Mutating a minibinder against a DUF4304 protein

The target was a DUF4304 domain-containing protein from Bacteroidota.

Target sequence: MEKKELASILSEILVPIGFKKKGNYWVVNGTEITKMVNLQKSQFSNCFYINYGYILNTIPLNGLTMHVFGGLGSLDSNENARIKELLNLENSISDEERASGLKKVLIEKLAHKVSSVNTEADVLVELKKQPHLNNIPLVVKRHFHLPE

Starting binder sequence: MSMTAEEFYNLVDKAFAGVLELKEVTAEKLEKLFDTLTEIIKKVPENPEQFAQFVSLVEGRSYLILFQLAGQSEEAKKIFEEGLKKFLERIKQ

A model of the two together, with the target as the first chain:
Amino acid sequence: MEKKELASILSEILVPIGFKKKGNYWVVNGTEITKMVNLQKSQFSNCFYINYGYILNTIPLNGLTMHVFGGLGSLDSNENARIKELLNLENSISDEERASGLKKVLIEKLAHKVSSVNTEADVLVELKKQPHLNNIPLVVKRHFHLPE
Amino acid sequence: MSMTAEEFYNLVDKAFAGVLELKEVTAEKLEKLFDTLTEIIKKVPENPEQFAQFVSLVEGRSYLILFQLAGQSEEAKKIFEEGLKKFLERIKQ
């Protein structure tokens, strides 16, 4: 399986929920926020990362790609290892098994999450679910009046 | 008692928080980041499975930060890429 097939799997999941593909990005330009998903290749191997996040349309990015962000993954070590295995194109996983597994993970861990976030208020709800705000840029914390 | 995955993730996120707010990304500042990550990894149990888990989390977080730095400057991106490559080679040996 190649990068093109990974991108096709992402489009199969994201386009029906309103994303438009722009190169290595899938984007929804909403009124209050912009949503992004990105397929990123490792610089050291034929492995990939899937990033997602939100831009608050009313505040500056200040050199950032997005204001609030995350990567496709899991705190459960077995589940996280499986996700990385599916995104590692150097292993011998069949194309059919990889596609089936990735679609399931993308629906369960990405699509439901990003489809539920459409406003600044939705972004704030997501931020408050996090155990800490350590990875949140200061411009975002100040915008929402969150602890620095 | 060993560190939980959540505790490790929190420490890694704190280390990376400073990089996102840097006005100028320099090799010296990134060296401090990677030194901090090295100290965090030393707190991981010598169990090979748990060590691999924590390396995986650090690697994934590093690529997420690299993605974000791409919007900051091409020079900052290159400095981070070079430092990350050396760090990953060091901890995987």
């Amino acid at each position: 399986m190649e990068k093109k097939e990974l991108a096709s799997i992402l489009s199969e999941i994201l386009v029906p929920i309103g994303f438009k593909k722009k190169g290595n990005y899938w984007v929804v330009n909403g009124t209050e926020i912009t949503k992004m998903v990105n397929l990123q290749k490792s610089q050291f191997s034929n492995c990939f990362y899937i990033n997602y996040g939100y831009i608050l349309n009313t505040i500056p990015l200040n050199g950032l790609t997005m204001h609030v962000f995350g990567g496709l993954g899991s705190l459960d070590s077995n589940e996280n290892a499986r996700i990385k295995e599916l995104l590692n194109l150097e292993n011998s996983i069949s194309d059919e098994e990889r596609a089936s597994g990735l679609k399931k993970v993308l629906i369960e861990k990405l699509a439901h999450k990003v489809s539920s976030v459409n406003t600044e208020a939705d972004v704030l709800v997501e931020l408050k679910k996090q155990p800490h705000l350590n990875n949140i840029p200061l411009v975002v914390k100040r915008h929402f009046h969150l602890p620095e | 008692m060993s560190m939980t995955a959540e505790e490790f993730y929190n420490l890694v996120d704190k280390a990376f928080a400073g990089v996102l707010e840097l006005k100028e990304v320099t090799a010296e500042k990134l060296e401090k980041l990677f030194d901090t990550l090295t100290e965090i990894i030393k707190k991981v149990p010598e169990n090979p499975e748990q060590f691999a888990q924590f390396v995986s989390l650090v690697e994934g977080r590093s690529y997420l930060i690299l993605f974000q730095l791409a919007g900051q400057s091409e020079e900052a991106k290159k400095i981070f890429e070079e430092g990350l490559k050396k760090f990953l080679e060091r901890i995987k040996q």

Every structure and outcome here was computed, and none was measured in an assay.

The first trial combined Y9E and E21K, in the binder's first helix, with E49K in its third. This variant was predicted to engage the target less strongly than the starting design, which remained the incumbent. Together the mutations replaced an aromatic ring with an acid and reversed two negative charges. Neither design had a reliable placement on the target, so there were no trustworthy contacts to explain the difference.

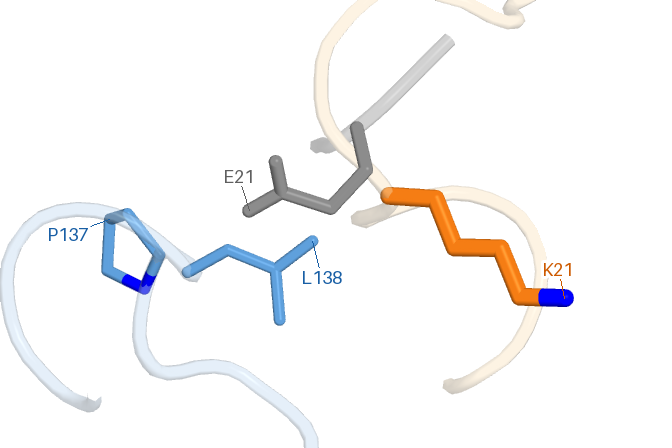
E21K is shown with target Pro137 and Leu138, with the old side chain in gray, the new one in orange and the target's residues in blue. In every panel, a dashed line is a polar contact in that particular model; the text follows the consensus of the predictions, so the two can differ.

The second trial made S56D in the third helix of the starting design. For this binder, the mutation was predicted to hinder binding, and it was dropped. It exchanged a small hydroxyl side chain for a negatively charged one, but the model again could not settle on a pose, leaving the cause unclear.

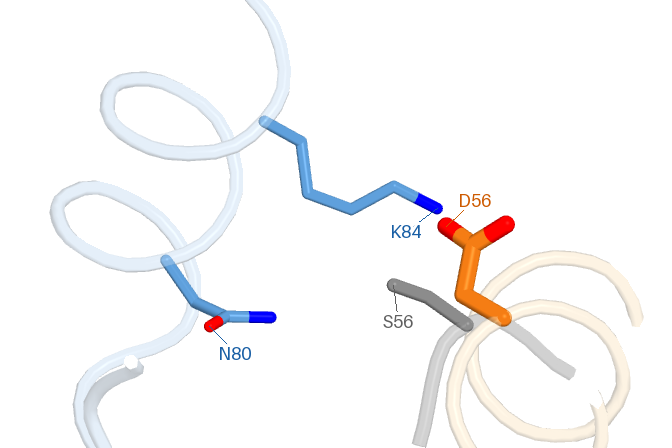
S56D is shown with target Asn80 and Lys84.

The third trial made Q53F, also in the third helix. With this mutation, the binder was expected to bind far more tightly, and it became the incumbent. Where the Gln53 design had lacked a dependable pose, the binder's Phe53 now lay against target Leu75, Asp76, Ser77 and Asn80, where a loop meets a helix. A broad, rigid ring can cover both a leucine and the nonpolar parts of polar residues, and this probably gave the binder an anchor that flexible glutamine had not.

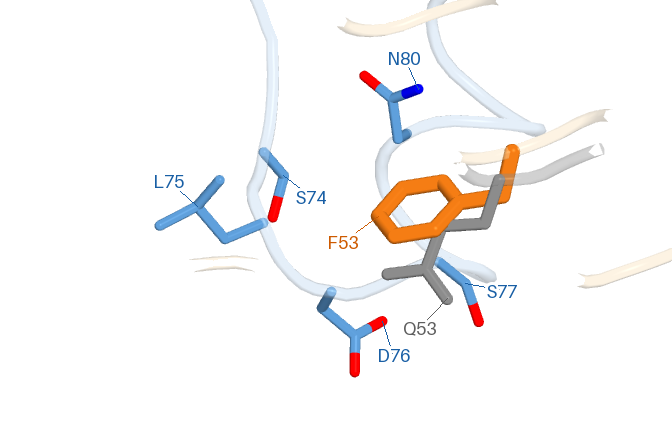
Q53F is shown with target Ser74, Leu75, Asp76, Ser77 and Asn80.

The fourth trial made E21R in the first helix. The complex was predicted to form about as readily as the incumbent's, and the mutation was not kept. The binder's Glu21 had rested on target Leu138 and hydrogen-bonded to its backbone. Arginine bonded to the backbone of target Asn134 instead, while coming near the like charge of target Lys141, and binder Asp13 stopped packing against target Asn135. The new bond may have roughly offset these costs.

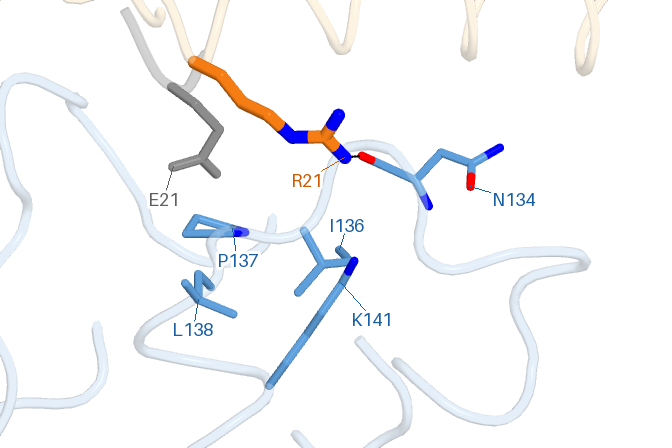
E21R is shown with target Asn134, Ile136, Pro137, Leu138 and Lys141.

The fifth trial made G71Q in the third helix. Relative to the incumbent, it greatly weakened the predicted association and was discarded. The binder's Gly71 had only grazed target Gly63 and Thr65, yet with glutamine there the model found no convincing pose. Glycine has no side chain, so it may have let the helix approach this target loop more closely than glutamine could.

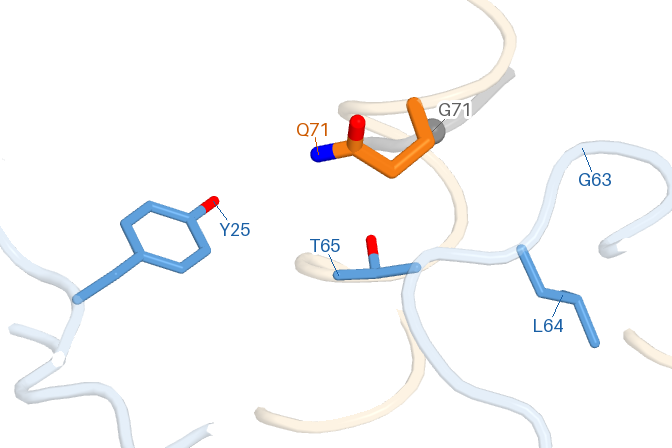
G71Q is shown with the variant laid onto the earlier design's pose, beside target Tyr25, Gly63, Leu64 and Thr65.

The sixth trial made A17S in the first helix. Its computed effect on target engagement was a reduction, so alanine stayed. The binder's Ala17 had brushed target Asn134 and Asn135, whereas serine packed against Asn134 without gaining a hydrogen bond to the target. Elsewhere, binder Lys14 lost its packing on target Asn134, binder Glu59 lost its packing on target Tyr49, and binder Tyr63 lost a hydrogen bond to target Gln43, although binder Glu81 gained contact with that glutamine. The added hydroxyl may have nudged the whole binder into a poorer fit.

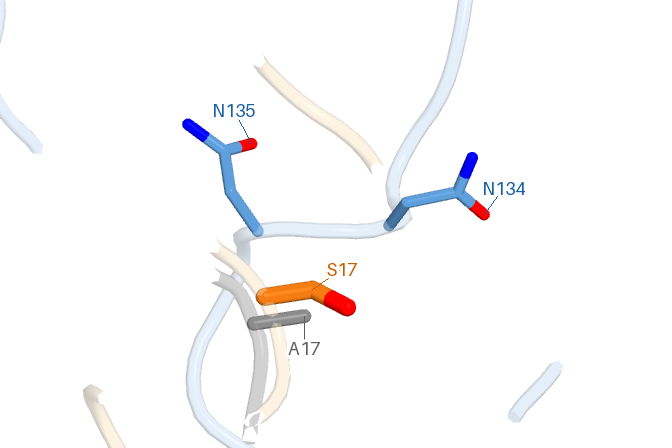
A17S is shown with target Asn134 and Asn135.

The seventh trial combined Y63N and Q68M in the third helix with L88E in the fourth. This variant was predicted to engage the target far less strongly than the incumbent, and all three mutations were dropped. The binder's Tyr63 had packed across target Gln40, Ser42, Gln43 and Tyr49, with hydrogen bonds to Ser42 and Gln43. The shorter asparagine kept a backbone bond to target Gln40 and both touched and bonded to Tyr49, but gave up the rest.

At binder position 68, methionine preserved the backbone bonds to target Thr65 and the packing on Met66 and Phe69, reaching Leu64 too, but lost glutamine's bond to the Met66 backbone. Binder Glu88 still touched target Phe44, placing a charge where leucine had offered a hydrophobic partner. Losing the tyrosine and putting an acid against that ring were both plausible costs, though the trial could not separate them.

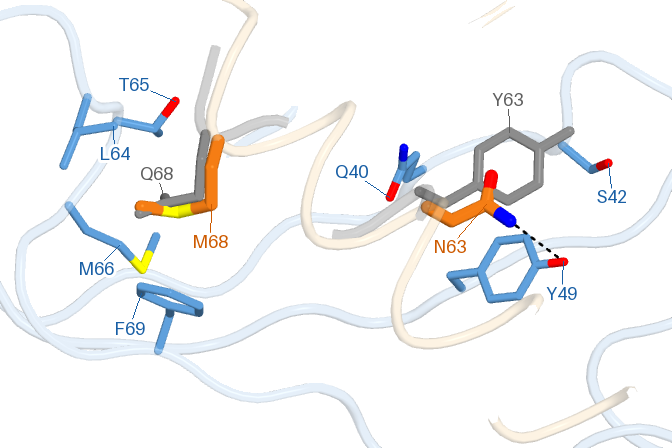
Y63N and Q68M are shown with target Gln40, Ser42, Tyr49, Leu64, Thr65, Met66 and Phe69.

The eighth trial made S56A. For this binder, the mutation was expected to hinder binding, and the incumbent stood. The binder's Ser56 had hydrogen-bonded to target Asn80, while alanine only skimmed Asn80 and nearby Lys84. Other contacts shifted in both directions, including the loss of binder Leu57's packing on target Leu75. The simplest reading was that this polar face of the target helix preferred a polar partner.

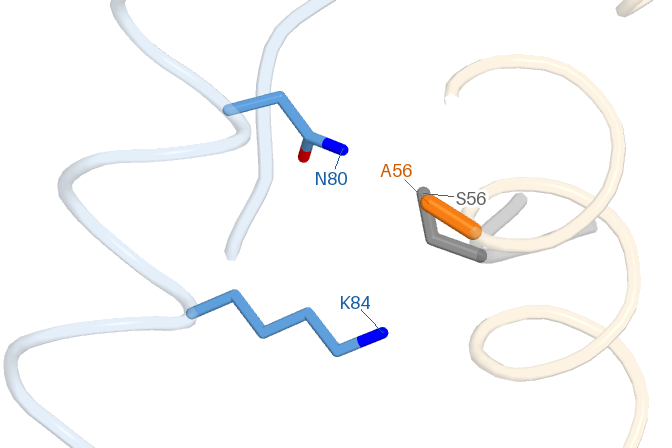
S56A is shown with target Asn80 and Lys84.

The ninth trial returned to S56D, now in the binder carrying Phe53. With this mutation, the binder was expected to bind more tightly, and it took over as the incumbent. Aspartate gave up serine's bond to target Asn80 but packed against target Lys84 and formed a salt bridge with it. The same mutation had been unfavorable in the starting design. A likely explanation was that the charge paid off only once Phe53, about one helical turn away, held it opposite the lysine.

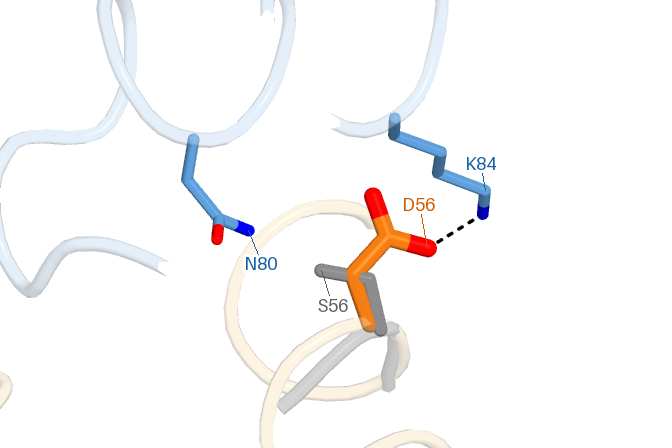
S56D is shown with target Asn80 and Lys84.

The tenth trial combined Y9K and N10A in the first helix with Q68L in the third. The complex was predicted to form more readily, and all three mutations passed into the new incumbent. The binder's Lys9 packed on target Leu75 as tyrosine had, presumably through its hydrocarbon stem. Binder Ala10 kept a backbone bond to target Asn134 but lost asparagine's side-chain bond to it and the contact with target His132.

Binder Leu68 retained the backbone-to-backbone bond with target Thr65 and packed against Met66 and Phe69, though glutamine's other hydrogen bonds there disappeared. Elsewhere, binder Glu59 gained a salt bridge to target Lys84, while binder Ile65 lost contact with target Phe69 and binder Gln72 lost a backbone bond to target Gly63. Leucine's fit to a hydrophobic patch and the added charge pair may have outweighed the losses, but no single mutation could be credited.

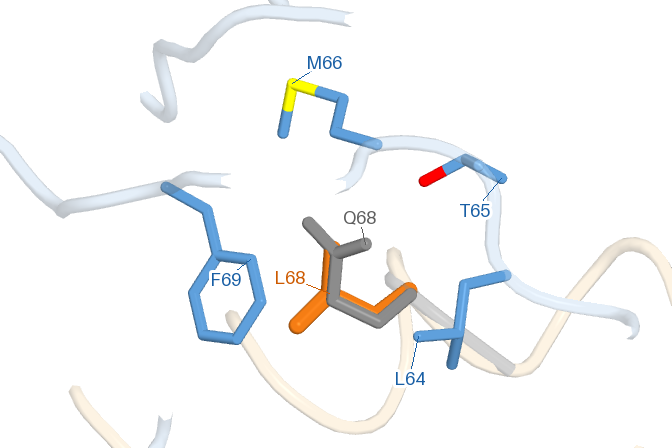
Q68L is shown with target Leu64, Thr65, Met66 and Phe69.

The eleventh trial tested G71Q on this updated binder. Relative to the incumbent, it sharply weakened the predicted association and was rejected. The binder's Gly71 had made no consistent contact with the target, but glutamine again left the complex without a reliable pose. Seeing this in two backgrounds supported the idea that the position mattered for the room it left.

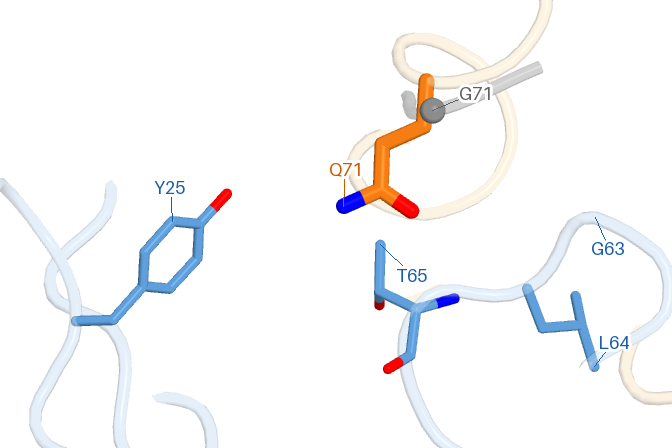
G71Q is shown with the variant laid onto the earlier design's pose, beside target Tyr25, Gly63, Leu64 and Thr65.

The twelfth trial combined A5F, L66K and L88I, in the first, third and fourth helices respectively. The computed effect on target engagement was a large reduction, and none was kept. In the incumbent, binder Ala5 had packed on target Leu75, binder Leu66 had lightly touched target Gln40, and binder Leu88 had rested on target Phe44. The variant had no trustworthy pose to compare. Phenylalanine might have crowded the interface, lysine might have disturbed the binder's own packing, or isoleucine's branching might have suited its site poorly.

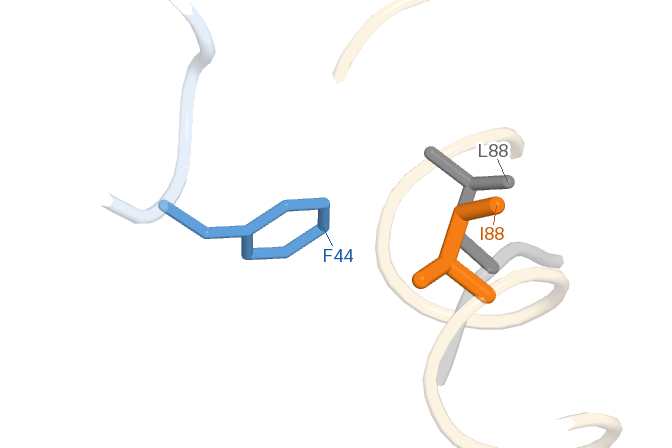
L88I is shown with the variant laid onto the earlier design's pose, beside target Phe44.

The thirteenth trial made L68Y. This variant was predicted to engage the target far less strongly than the incumbent, so leucine stayed. The binder's Leu68 had packed against target Met66 and Phe69 while bonding backbone to backbone with Thr65. With tyrosine, the model could no longer place the binder with confidence. Glutamine, methionine and leucine had all been accommodated here, suggesting that the rigid ring was too bulky for such a close approach.

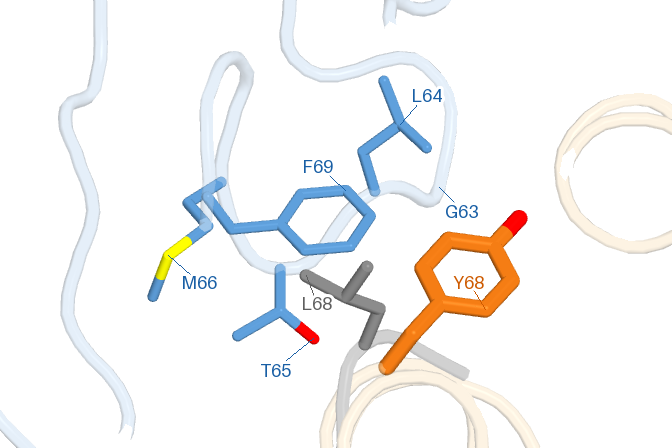
L68Y is shown with target Gly63, Leu64, Thr65, Met66 and Phe69.

The fourteenth trial made E6K in the first helix. For this binder, the mutation was predicted to be roughly neutral for binding, and it was not adopted. The binder's Glu6 had made only glancing contact with target Leu75 and Pro131, and lysine packed against Pro131. Neither formed a salt bridge with the target, which may be why reversing the charge mattered so little.

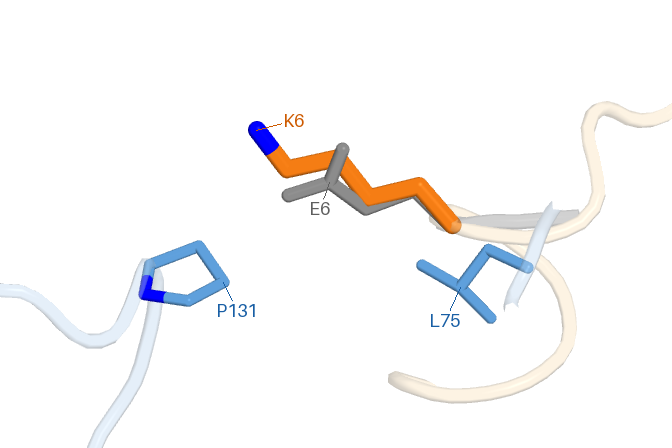
E6K is shown with target Leu75 and Pro131.

The fifteenth trial made F53L. With this mutation, the binder was expected to bind less tightly, and phenylalanine was retained. The binder's Leu53 still packed on target Ser77 and Asn80 but no longer on Leu75 and Asp76, and binder Asp13 lost a backbone bond to target Asn135. Hydrophobicity alone seemed insufficient, since it apparently took the larger ring to span both loop and helix.

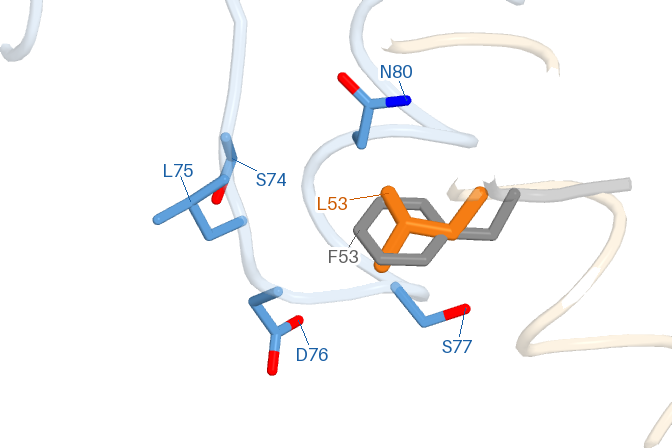
F53L is shown with target Ser74, Leu75, Asp76, Ser77 and Asn80.

The best design overall came from the tenth trial and carried Y9K, N10A, Q53F, S56D and Q68L. It had a confidently modelled interface and was predicted to bind far better than the starting design.

Final binder sequence: MSMTAEEFKALVDKAFAGVLELKEVTAEKLEKLFDTLTEIIKKVPENPEQFAFFVDLVEGRSYLILFLLAGQSEEAKKIFEEGLKKFLERIKQ

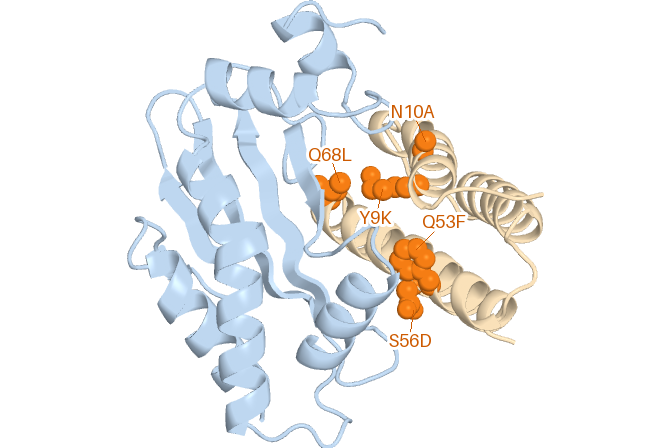
The whole final complex is shown with the target in pale blue, the binder in pale orange and the side chains that differ from the start as orange spheres.

Against this target, the predictions favored a binder whose third helix carried most of the interface. The clearest preferences were phenylalanine at binder position 53, covering the target from Leu75 to Asn80, and, with that ring in place, aspartate at 56 facing target Lys84. Further along, the favored design set binder Tyr63 against target Gln40, Ser42, Gln43 and Tyr49, and the hydrophobic binder residues Leu64, Phe67 and Leu68 against the surface around target Thr65, Met66 and Phe69. On the flanks, the binder's first helix met target Leu75 and the stretch from His132 to Leu138, while binder Leu88 packed on target Phe44. These further contacts were part of the modelled interface, but their individual worth was not isolated.

The predictions argued against glutamine in place of binder Gly71, tyrosine at 68, leucine at 53, alanine at 56 and serine at 17, while reversing the charge at 6 or 21 brought no clear gain. They favored an aromatic anchor with an acid beside it, and modest side chains or none where the binder ran close to the target loop around Thr65.